# Antibody Fv mutations against a bacterial DUF2949 domain-containing protein

Target sequence: MNNYVSREMIIYLFNVLGLDESTIELGIKLSLKNNTPLPILLWSYGMLTIEELDKLYSFLFQKMD

Starting Fv, numbered sequentially along each chain: VH: QVQLVQSGAEVKKPGSSVKVSCKASGYTSTDYLINWVRQAPGQGLEWMGEILLENGNTYYNEKFKAKATITADKSTSTAYMELSSLRSEDTAVYYCARQGLNGISGLDYWGQGTTVTVSS VL: DIQMTQSPSSLSASVGDRVTITCRASQDISKALNWYQQKPGKAPKLLIYYASRLASGVPSRFSGSGSGTDFTFTISSLQPEDIATYFCQQDFSDHLTFGGGTKVEIK

The predicted pose of the binder on its target:
């Protein structure tokens, strides 16, 4: 999709962190409109804890290799 | 109620170009991606690229990056794909298909297809 | 690119038979796999998304299962209107890819 949203990110949020589809979809809409990375946006709205945010970025960092 | 209506069939000569349209209705089109998929006669499905109608951002299959130009007009809820320098192997049915922003809900609605025939 | 290998390429079955189609991905795609039905001269229709979720309005005789690299699509009791070609497709990566298709015919 773009630098703010990726399918790997979405799948992790859904499968591993257990966010529901409607929460993820709302987050994506806001991320694209505000040009804010989806994980940061979800965290700022209280939809991810700091620990979950760290886990997500750790996962994404590994995939970038 | 969701509909994707494509422009009509085209017969083109080699070297020309064609622009296919895909008009969305029955939903908030700026909340969705539109994908273009081709199907050559008797063949399978091949993804060409996507566009987000909200901002016009595109992402292409590298195979088609020099062949296809995907654009949109969000005021009319219409996506376009222009094919340049047409050759006989570009003969195919071209579909547009809607994709939700969550990226895990599949291509849930498809246009009826636009047949492009390239012959001398 | 993620290759999707679909088998069999074709099959014939009687009305009421259980039909099973498989799809194998060249890498782990989690559950990011969809199934489509395409009848001759028509656009594909989404039947199953995210490996096992039934799309809206799709009869319950259609189902899907699997995760990782191996996926199964099942028609529990084949009906005459199910004559079609069925495709799997992954959306794990931003570069979407389709399986080669399985043509289903009635004996």
């Amino acid at each position: 999709m773009n630098n703010y949203v990726s399918r790997e990110m979405i799948i992790y949020l859904f499968n591993v962190l257990g966010l529901d589809e409607s929460t993820i979809e709302l987050g994506i809409k806001l991320s694209l409109k505000n040009n804010t990375p989806l994980p940061i946006l979800l965290w700022s709205y209280g939809m991810l804890t700091i620990e979950e945010l760290d886990k997500l970025y750790s996962f994404l960092f590994q995939k970038m290799d | 109620q969701v509909q994707l209506v494509q422009s009509g069939a085209e017969v083109k000569k080699p070297g020309s170009s064609v622009k296919v349209s895909c008009k969305a209705s029955g939903y908030t089109s700026t909340d969705y991606l539109i994908n273009w998929v081709r199907q050559a006669p008797g063949q399978g499905l091949e993804w060409m690229g996507e566009i987000l109608l909200e901002n016009g951002n595109t992402y292409y299959n590298e195979k088609f990056k020099a062949k296809a130009t995907i654009t949109a007009d969000k005021s009319t809820s219409t996506a376009y794909m222009e094919l340049s320098s047409l050759r006989s192997e570009d003969t195919a049915v071209y579909y547009c298909a809607r994709q939700g922003l969550n990226g895990i809900s599949g291509l849930d609605y498809w246009g009826q297809g636009t047949t492009v025939t390239v012959s001398s | 690119d993620i290759q999707m290998t679909q088998s069999p390429s074709s099959l014939s079955a009687s009305v009421g038979d259980r039909v099973t189609i498989t799809c194998r991905a060249s890498q782990d795609i989690s559950k990011a796999l969809n199934w489509y039905q395409q009848k001759p001269g028509k656009a594909p229709k989404l039947l199953i998304y995210y490996a096992s979720r039934l799309a809206s309005g799709v009869p319950s005789r259609f189902s899907g299962s699997g995760s990782g690299t191996d996926f199964t699509f099942t028609i529990s009791s084949l009906q005459p209107e199910d004559i079609a070609t069925y495709f799997c497709q992954q959306d794990f990566s931003d570069h979407l890819t389709f399986g080669g298709g399985t043509k289903v015919e009635i004996k």

All structures and binding outcomes here are computed predictions, not measurements.

## CDR contacts along the target helices

Trial 1. The predicted effect of H:Leu101 to Asn with L:Phe92 to Ile is detrimental. In the template (the best design so far), H:Leu101 of heavy-chain CDR-H3 rests against Ile28, and L:Phe92 of light-chain CDR-L3 against Glu8 and Ile11; unprefixed residues are the target's. The variant cannot be placed reliably, but reduced nonpolar surface is a plausible cause.

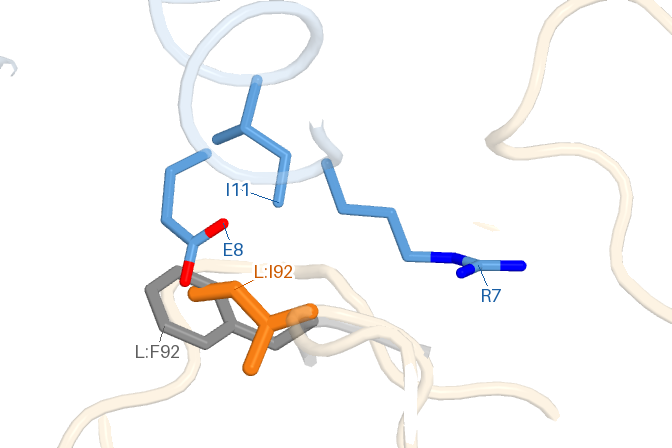
L:Phe92 to Ile near Arg7, Glu8 and Ile11, overlaid on the template's pose, with the old side chain gray, the new one orange and target residues blue. Here and below, any dashes link polar atoms that lie close in one sampled model; the text counts only contacts that most of the models share.

Trial 2. Binding is evaluated for H:Asp31 to Ile, L:Tyr50 to Trp and L:Asp94 to Glu, which together hurt predicted binding. Originally, H:Asp31 (CDR-H1) pairs with Lys29, L:Tyr50 (CDR-L2) touches Phe14 and hydrogen-bonds to Asn15, and L:Asp94 (CDR-L3) pairs with Arg7. The mutations remove a charge, enlarge a ring and lengthen an acid. With no dependable pose, their contributions remain unclear.

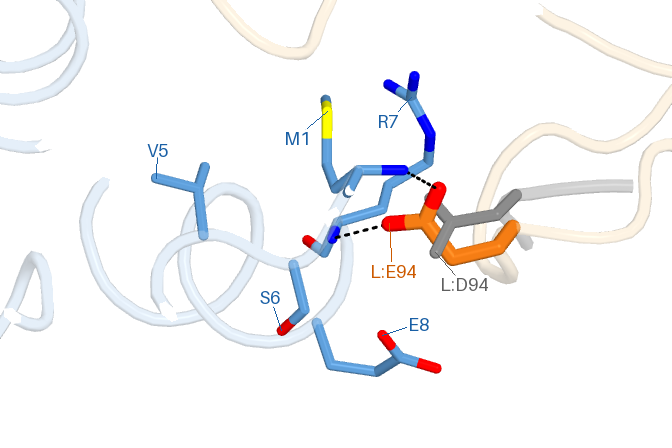
L:Asp94 to Glu near Met1, Ser6, Arg7 and Glu8.

Trial 3. Here H:Asp31 to Trp is examined with H:Gly103 to Asp. Predicted binding is diminished. Trp cannot form the salt bridge to Lys29, and Asp adds bulk and charge where CDR-H3 only grazes Arg7 and Ile10. Either could matter, though the variant's placement is uncertain.

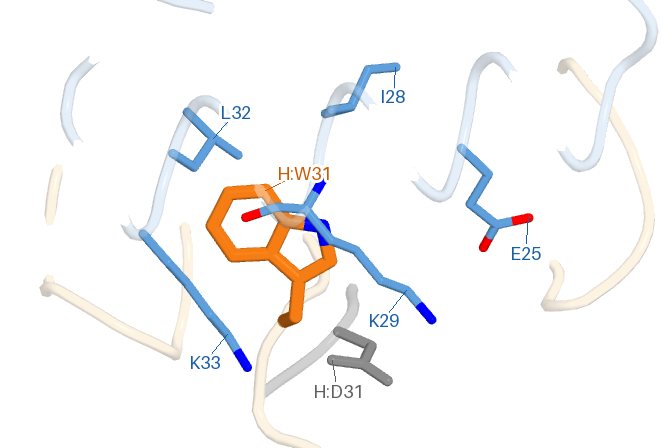
H:Asp31 to Trp near Glu25, Lys29 and Leu32, overlaid on the template's pose.

Trial 4. Against the template, the variant with H:Leu101 to His, L:Arg53 to Ser and L:Asp94 to Glu loses on predicted affinity. No trustworthy pose emerges. His brings polarity to the Ile28 contact, Ser lacks the reach and charge with which L:Arg53 (CDR-L2) engages Phe14 and Glu21, and Glu may alter the pairing with Arg7.

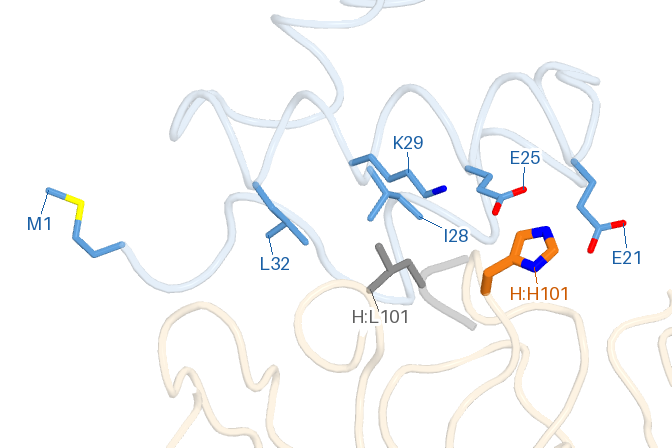
H:Leu101 to His near Glu25, Ile28, Lys29 and Leu32.

Trial 5. The effect of H:Leu101 to Phe with H:Asn102 to Phe is predicted to be detrimental. H:Asn102 lies loosely against Ile10, Glu21, Ile24, Glu25 and Ile28. Two adjacent rings may crowd this partly acidic surface, but the modelled complex is too uncertain to confirm that.

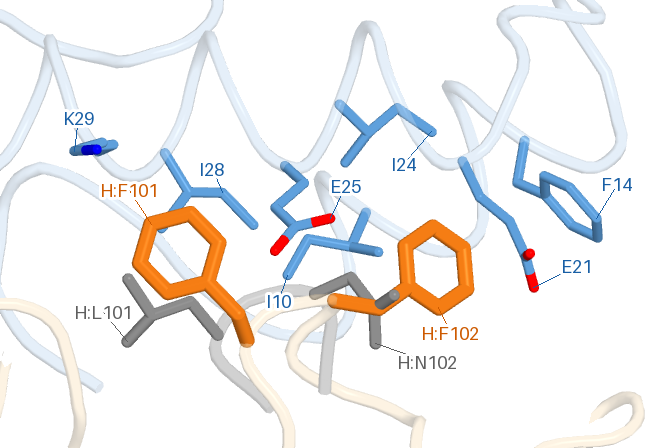
H:Leu101 to Phe and H:Asn102 to Phe near Glu21, Ile24, Glu25 and Ile28.

Trial 6. H:Asp31 to Asn is evaluated alone and hurts predicted binding. The variant has no reliable pose. Asn keeps the size of Asp but drops its charge, so this result, consistent with the Ile and Trp variants, suggests that the salt bridge to Lys29 matters. The starting design remains the template.

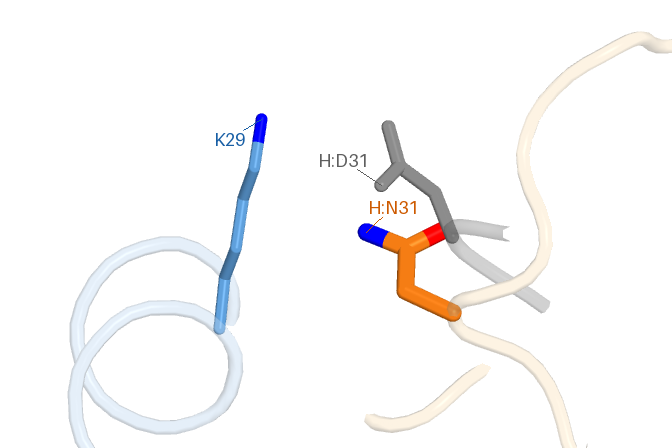
H:Asp31 to Asn beside Lys29.

## Light-chain loops and the Arg7 to Asn15 face

Trial 7. Here L:Ala32 to Pro is examined. Predicted binding is greatly enhanced, and the variant becomes the template. This CDR-L1 position goes from brushing Ile11 to sitting against it. L:Asp94 also gains packing with Ser6 and Arg7, and L:Leu96 with Arg7. In this background, the compact nonpolar ring may help seat the light chain more closely.

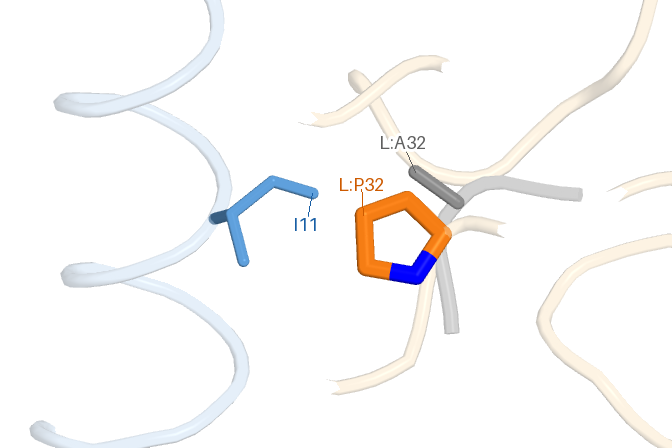
L:Ala32 to Pro beside Ile11.

Trial 8. Against the template, the L:Asp94 to Ala variant loses heavily on predicted affinity. The Asp forms a salt bridge with Arg7, hydrogen-bonds to the backbone of Met1 and Arg7, and lies against both residues and Ser6. Ala cannot make those polar contacts, and no credible pose remains. Since both Glu variants also fared worse, albeit with other mutations, length may matter alongside charge.

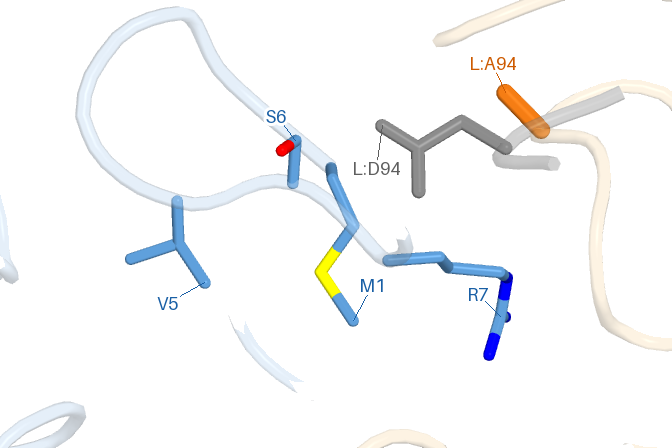
L:Asp94 to Ala near Met1, Val5, Ser6 and Arg7.

Trial 9. The computed effect of H:Gly100 to Thr with L:Ser30 to Val is favorable, and both are carried forward. In CDR-L1, Val trades a hydrogen bond to Asn15 for packing against Ile11 and Asn15. Neither Gly nor Thr at H:100 contacts the target consistently, although neighboring H:Leu101 now reaches Lys29. Better coverage of Ile11 or a less flexible CDR-H3 could account for the gain.

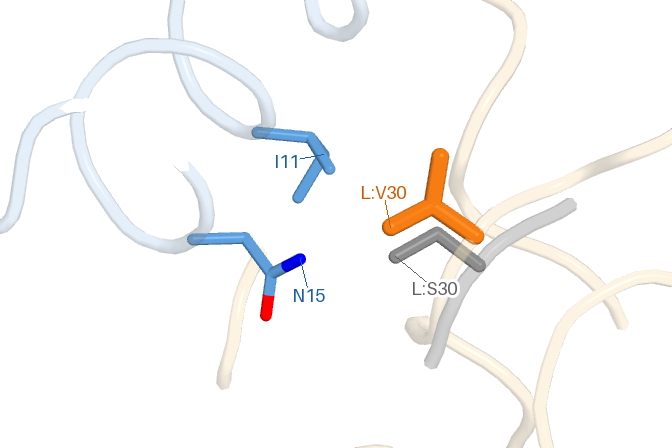
L:Ser30 to Val beside Ile11 and Asn15.

Trial 10. Binding is evaluated for H:Ile104 to Gln, L:Tyr50 to Ser and L:Arg53 to Leu, which together severely hurt predicted binding. All three original residues lie against Phe14; L:Tyr50 also hydrogen-bonds to Asn15, and L:Arg53 pairs with Glu21. The variant cannot be positioned with confidence. Disrupting the shell around the aromatic Phe14 is a likely cause, though the polar losses may contribute.

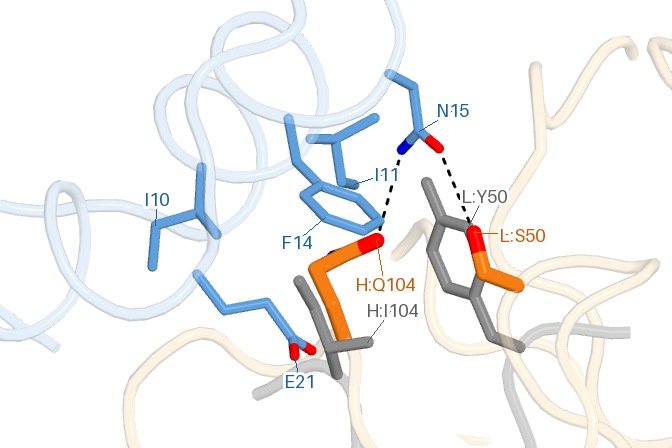
H:Ile104 to Gln and L:Tyr50 to Ser near Ile11, Phe14, Asn15 and Glu21.

## CDR-H2, CDR-H3 and CDR-L3

Trial 11. Here H:Glu54 to Tyr, H:Asn102 to Ser and L:Phe92 to Tyr are examined together. Predicted binding is enhanced, and all three enter the template. H:Tyr54 (CDR-H2) reaches Leu32, where Glu had no lasting contact, and H:Leu52 joins it. H:Ser102 hydrogen-bonds to Glu21 and Glu25, while H:Thr100 gains a bond to Glu21 and the H:Leu101 backbone one to Glu25. L:Tyr92 keeps Ile11 and a hydrogen bond to Glu8 but leaves Phe59 and Lys63.

Small hydroxyl side chains suit carboxylates, and an aromatic ring suits leucine. These gains apparently outweigh the lost contacts, which also include H:Gln99 with Arg7, L:Val30 with Asn15 and L:Arg53 with Glu21.

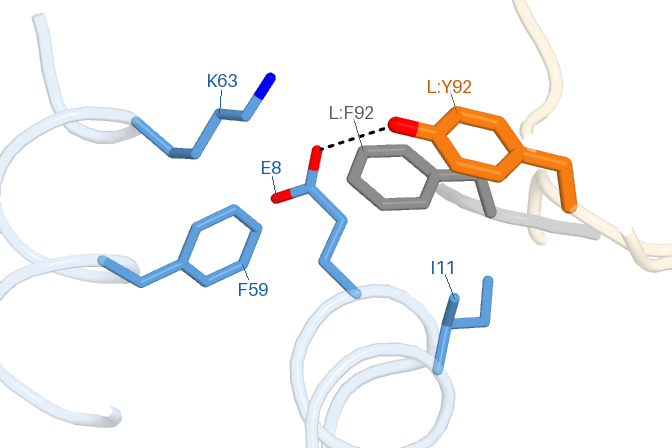
L:Phe92 to Tyr near Glu8, Ile11, Phe59 and Lys63.

Trial 12. Against the template, the variant with H:Leu53 to Pro, L:Pro32 to Ala and L:Asp91 to Ala roughly ties on predicted affinity and is not kept. Position H:53 stays out of steady contact. L:Ala91 gives up a salt bridge to Arg7, while H:Gln99 regains its hydrogen bond there. L:Ala32 now packs against Ile11 as Pro does, so the proline may be less important in this background.

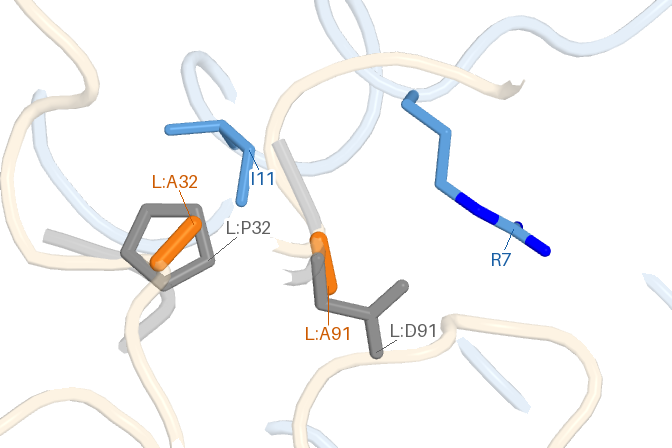
L:Pro32 to Ala and L:Asp91 to Ala near Ile11 and Arg7.

Trial 13. The predicted effect of L:Asp91 to Ala alone is essentially neutral, leaving the template unchanged. The salt bridge to Arg7 gives way to a glancing contact, and L:Tyr92 loses its hydrogen bond to Glu8. This acid seems dispensable, perhaps because H:Glu50 and L:Asp94 also pair with Arg7.

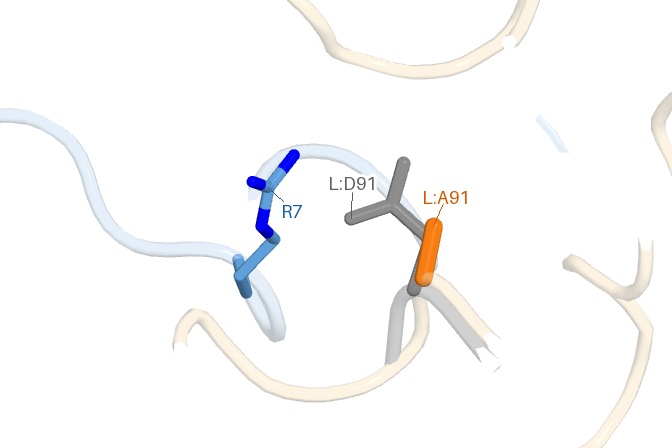
L:Asp91 to Ala beside Arg7.

Trial 14. H:Leu52 to Phe, H:Leu101 to Pro and L:Lys31 to Val are evaluated together and greatly hurt predicted binding. H:Phe52 retains Leu32, and position L:31 still only skims Asn15. H:Pro101 keeps Ile28 but loses Lys29 and the backbone hydrogen bond to Glu25, which proline has no amide hydrogen to donate. That is the most evident suspect, although the L:Ser93 backbone also loses its bond to Arg7.

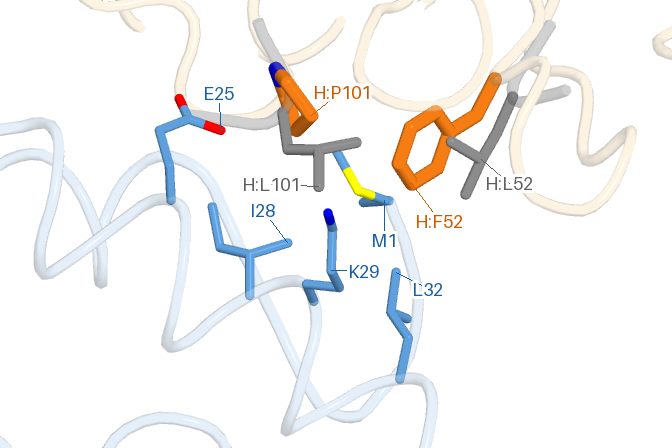
H:Leu101 to Pro and H:Leu52 to Phe near Glu25, Ile28, Lys29 and Leu32.

## The heavy chain around Met1, Arg7 and Glu25

Trial 15. Here H:Asn57 to Gly is examined with H:Gln99 to Glu. Predicted binding is diminished. H:Glu99 turns a faint contact with Arg7 into a salt bridge, while H:Gly57 loses a marginal contact with Met1. L:Asp94 gains a hydrogen bond to the Arg7 backbone, but L:Tyr92 and L:Ser93 lose theirs to Glu8 and Arg7. These mixed changes do not clearly explain the decline.

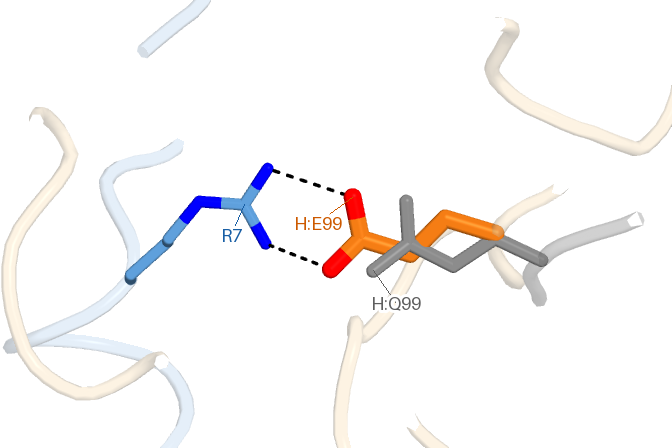
H:Gln99 to Glu beside Arg7.

Trial 16. Against the template, the variant with H:Glu50 to Phe, H:Thr100 to Val and H:Leu101 to Val loses by a wide margin on predicted affinity. Phe forfeits the CDR-H2 salt bridge to Arg7. H:Val100 touches Glu25 but has no hydroxyl for Glu21, and H:Val101 retains only Ile28. H:Ser102 also loses its bond to Glu21 and its backbone bond to Glu25. Nonpolar contact is probably a poor substitute at these charged sites.

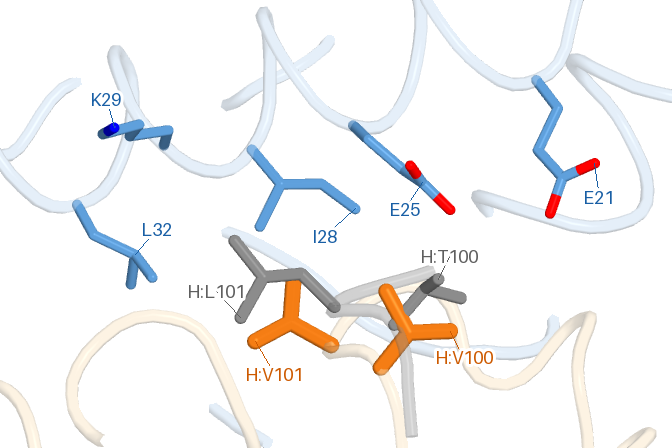
H:Thr100 to Val and H:Leu101 to Val near Glu21, Glu25, Ile28 and Lys29.

Trial 17. The effect of H:Leu52 to Thr, H:Gln99 to Glu and L:Asp91 to Ala is predicted to be favorable, and the variant becomes the template. H:Thr52 leaves Leu32 and hydrogen-bonds to the Met1 backbone, while H:Leu101 extends to Leu32. H:Glu99 forms a salt bridge with Arg7 as those from L:91 and L:Asp94 disappear, although L:Asp94 still binds the Arg7 backbone.

L:Ala91 alone was neutral and H:Glu99 previously appeared in a poorer variant. The gain may therefore come from Thr, from relocating an acid around Arg7 without adding negative charge, or from both.

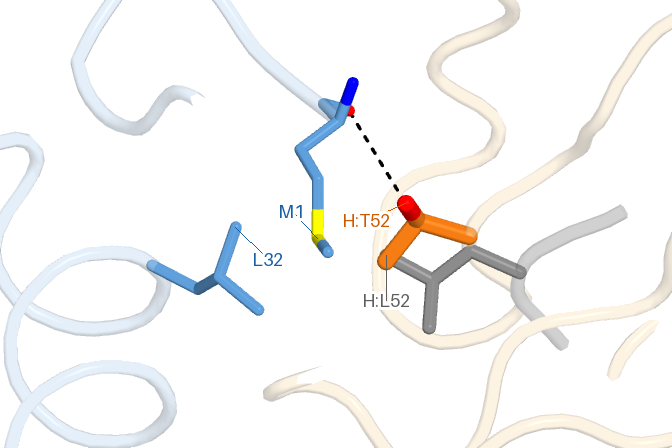
H:Leu52 to Thr near Met1 and Leu32.

Trial 18. Binding is evaluated for H:Glu50 to Lys with L:Tyr50 to Leu, which hurts predicted binding. H:Glu50 bonds to the Met1 backbone and pairs with Arg7, whereas Lys places a positive charge beside that arginine. L:Leu50 still contacts Phe14. L:Asp94 recovers its salt bridge, but heavy-chain packing on Met1, Ile10 and Glu25 is reduced. As with Phe at H:50, losing the acid is a likely cause, here compounded by repulsion.

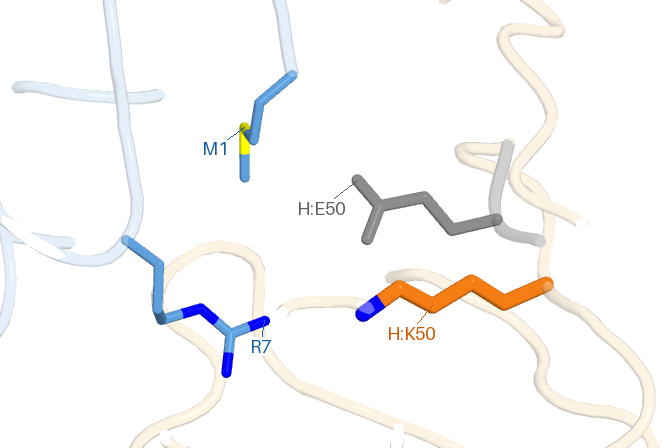
H:Glu50 to Lys near Met1 and Arg7.

## The resulting interface

The best design is that of trial 17, which has a confidently modelled interface and far better predicted binding than the start. It carries H:Thr52, H:Tyr54, H:Glu99, H:Thr100, H:Ser102, L:Val30, L:Pro32, L:Ala91 and L:Tyr92.

Final sequence: VH: QVQLVQSGAEVKKPGSSVKVSCKASGYTSTDYLINWVRQAPGQGLEWMGEITLYNGNTYYNEKFKAKATITADKSTSTAYMELSSLRSEDTAVYYCARETLSGISGLDYWGQGTTVTVSS VL: DIQMTQSPSSLSASVGDRVTITCRASQDIVKPLNWYQQKPGKAPKLLIYYASRLASGVPSRFSGSGSGTDFTFTISSLQPEDIATYFCQQAYSDHLTFGGGTKVEIK

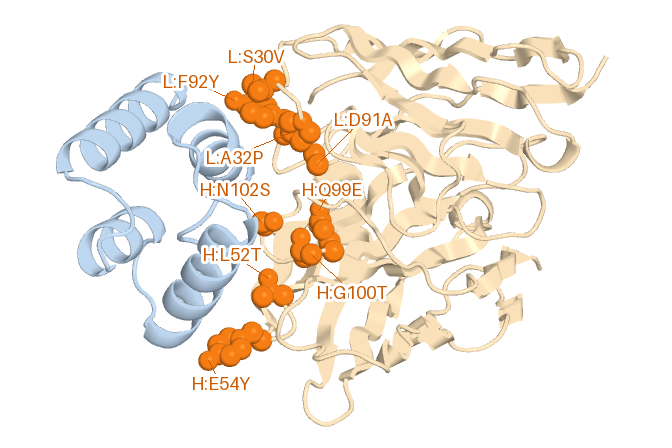
The final complex, with the target pale blue, the binder pale orange and side chains that differ from the start as orange spheres.

The predictions favor acids facing the target's basic residues: H:Asp31 at Lys29, and H:Glu50 and H:Glu99 at Arg7, with L:Asp94 engaging the Arg7 backbone. An additional acid at L:91 appears unnecessary. Small hydroxyl side chains suit Glu21 and Glu25 (H:Thr100, H:Ser102 and H:Ser105) and the Met1 backbone (H:Thr52).

They also favor nonpolar coverage of the helices. L:Val30, L:Pro32 and L:Tyr92 cover Ile11; H:Ile104, L:Tyr50 and the long side chain of L:Arg53 surround Phe14; and H:Tyr54 lies on Leu32 and Lys33. H:Leu101 spans Ile28, Lys29 and Leu32 while its backbone bonds to Glu25, and every variant replacing it fares worse, though always with other mutations present.

The clearest changes to avoid, each computed singly, are removing the carboxylate at H:31 or L:94. Combined mutations also argue against a positive charge at H:50 beside Arg7, bulky or nonpolar replacements facing Glu21 and Glu25, and stripping the side chains around Phe14.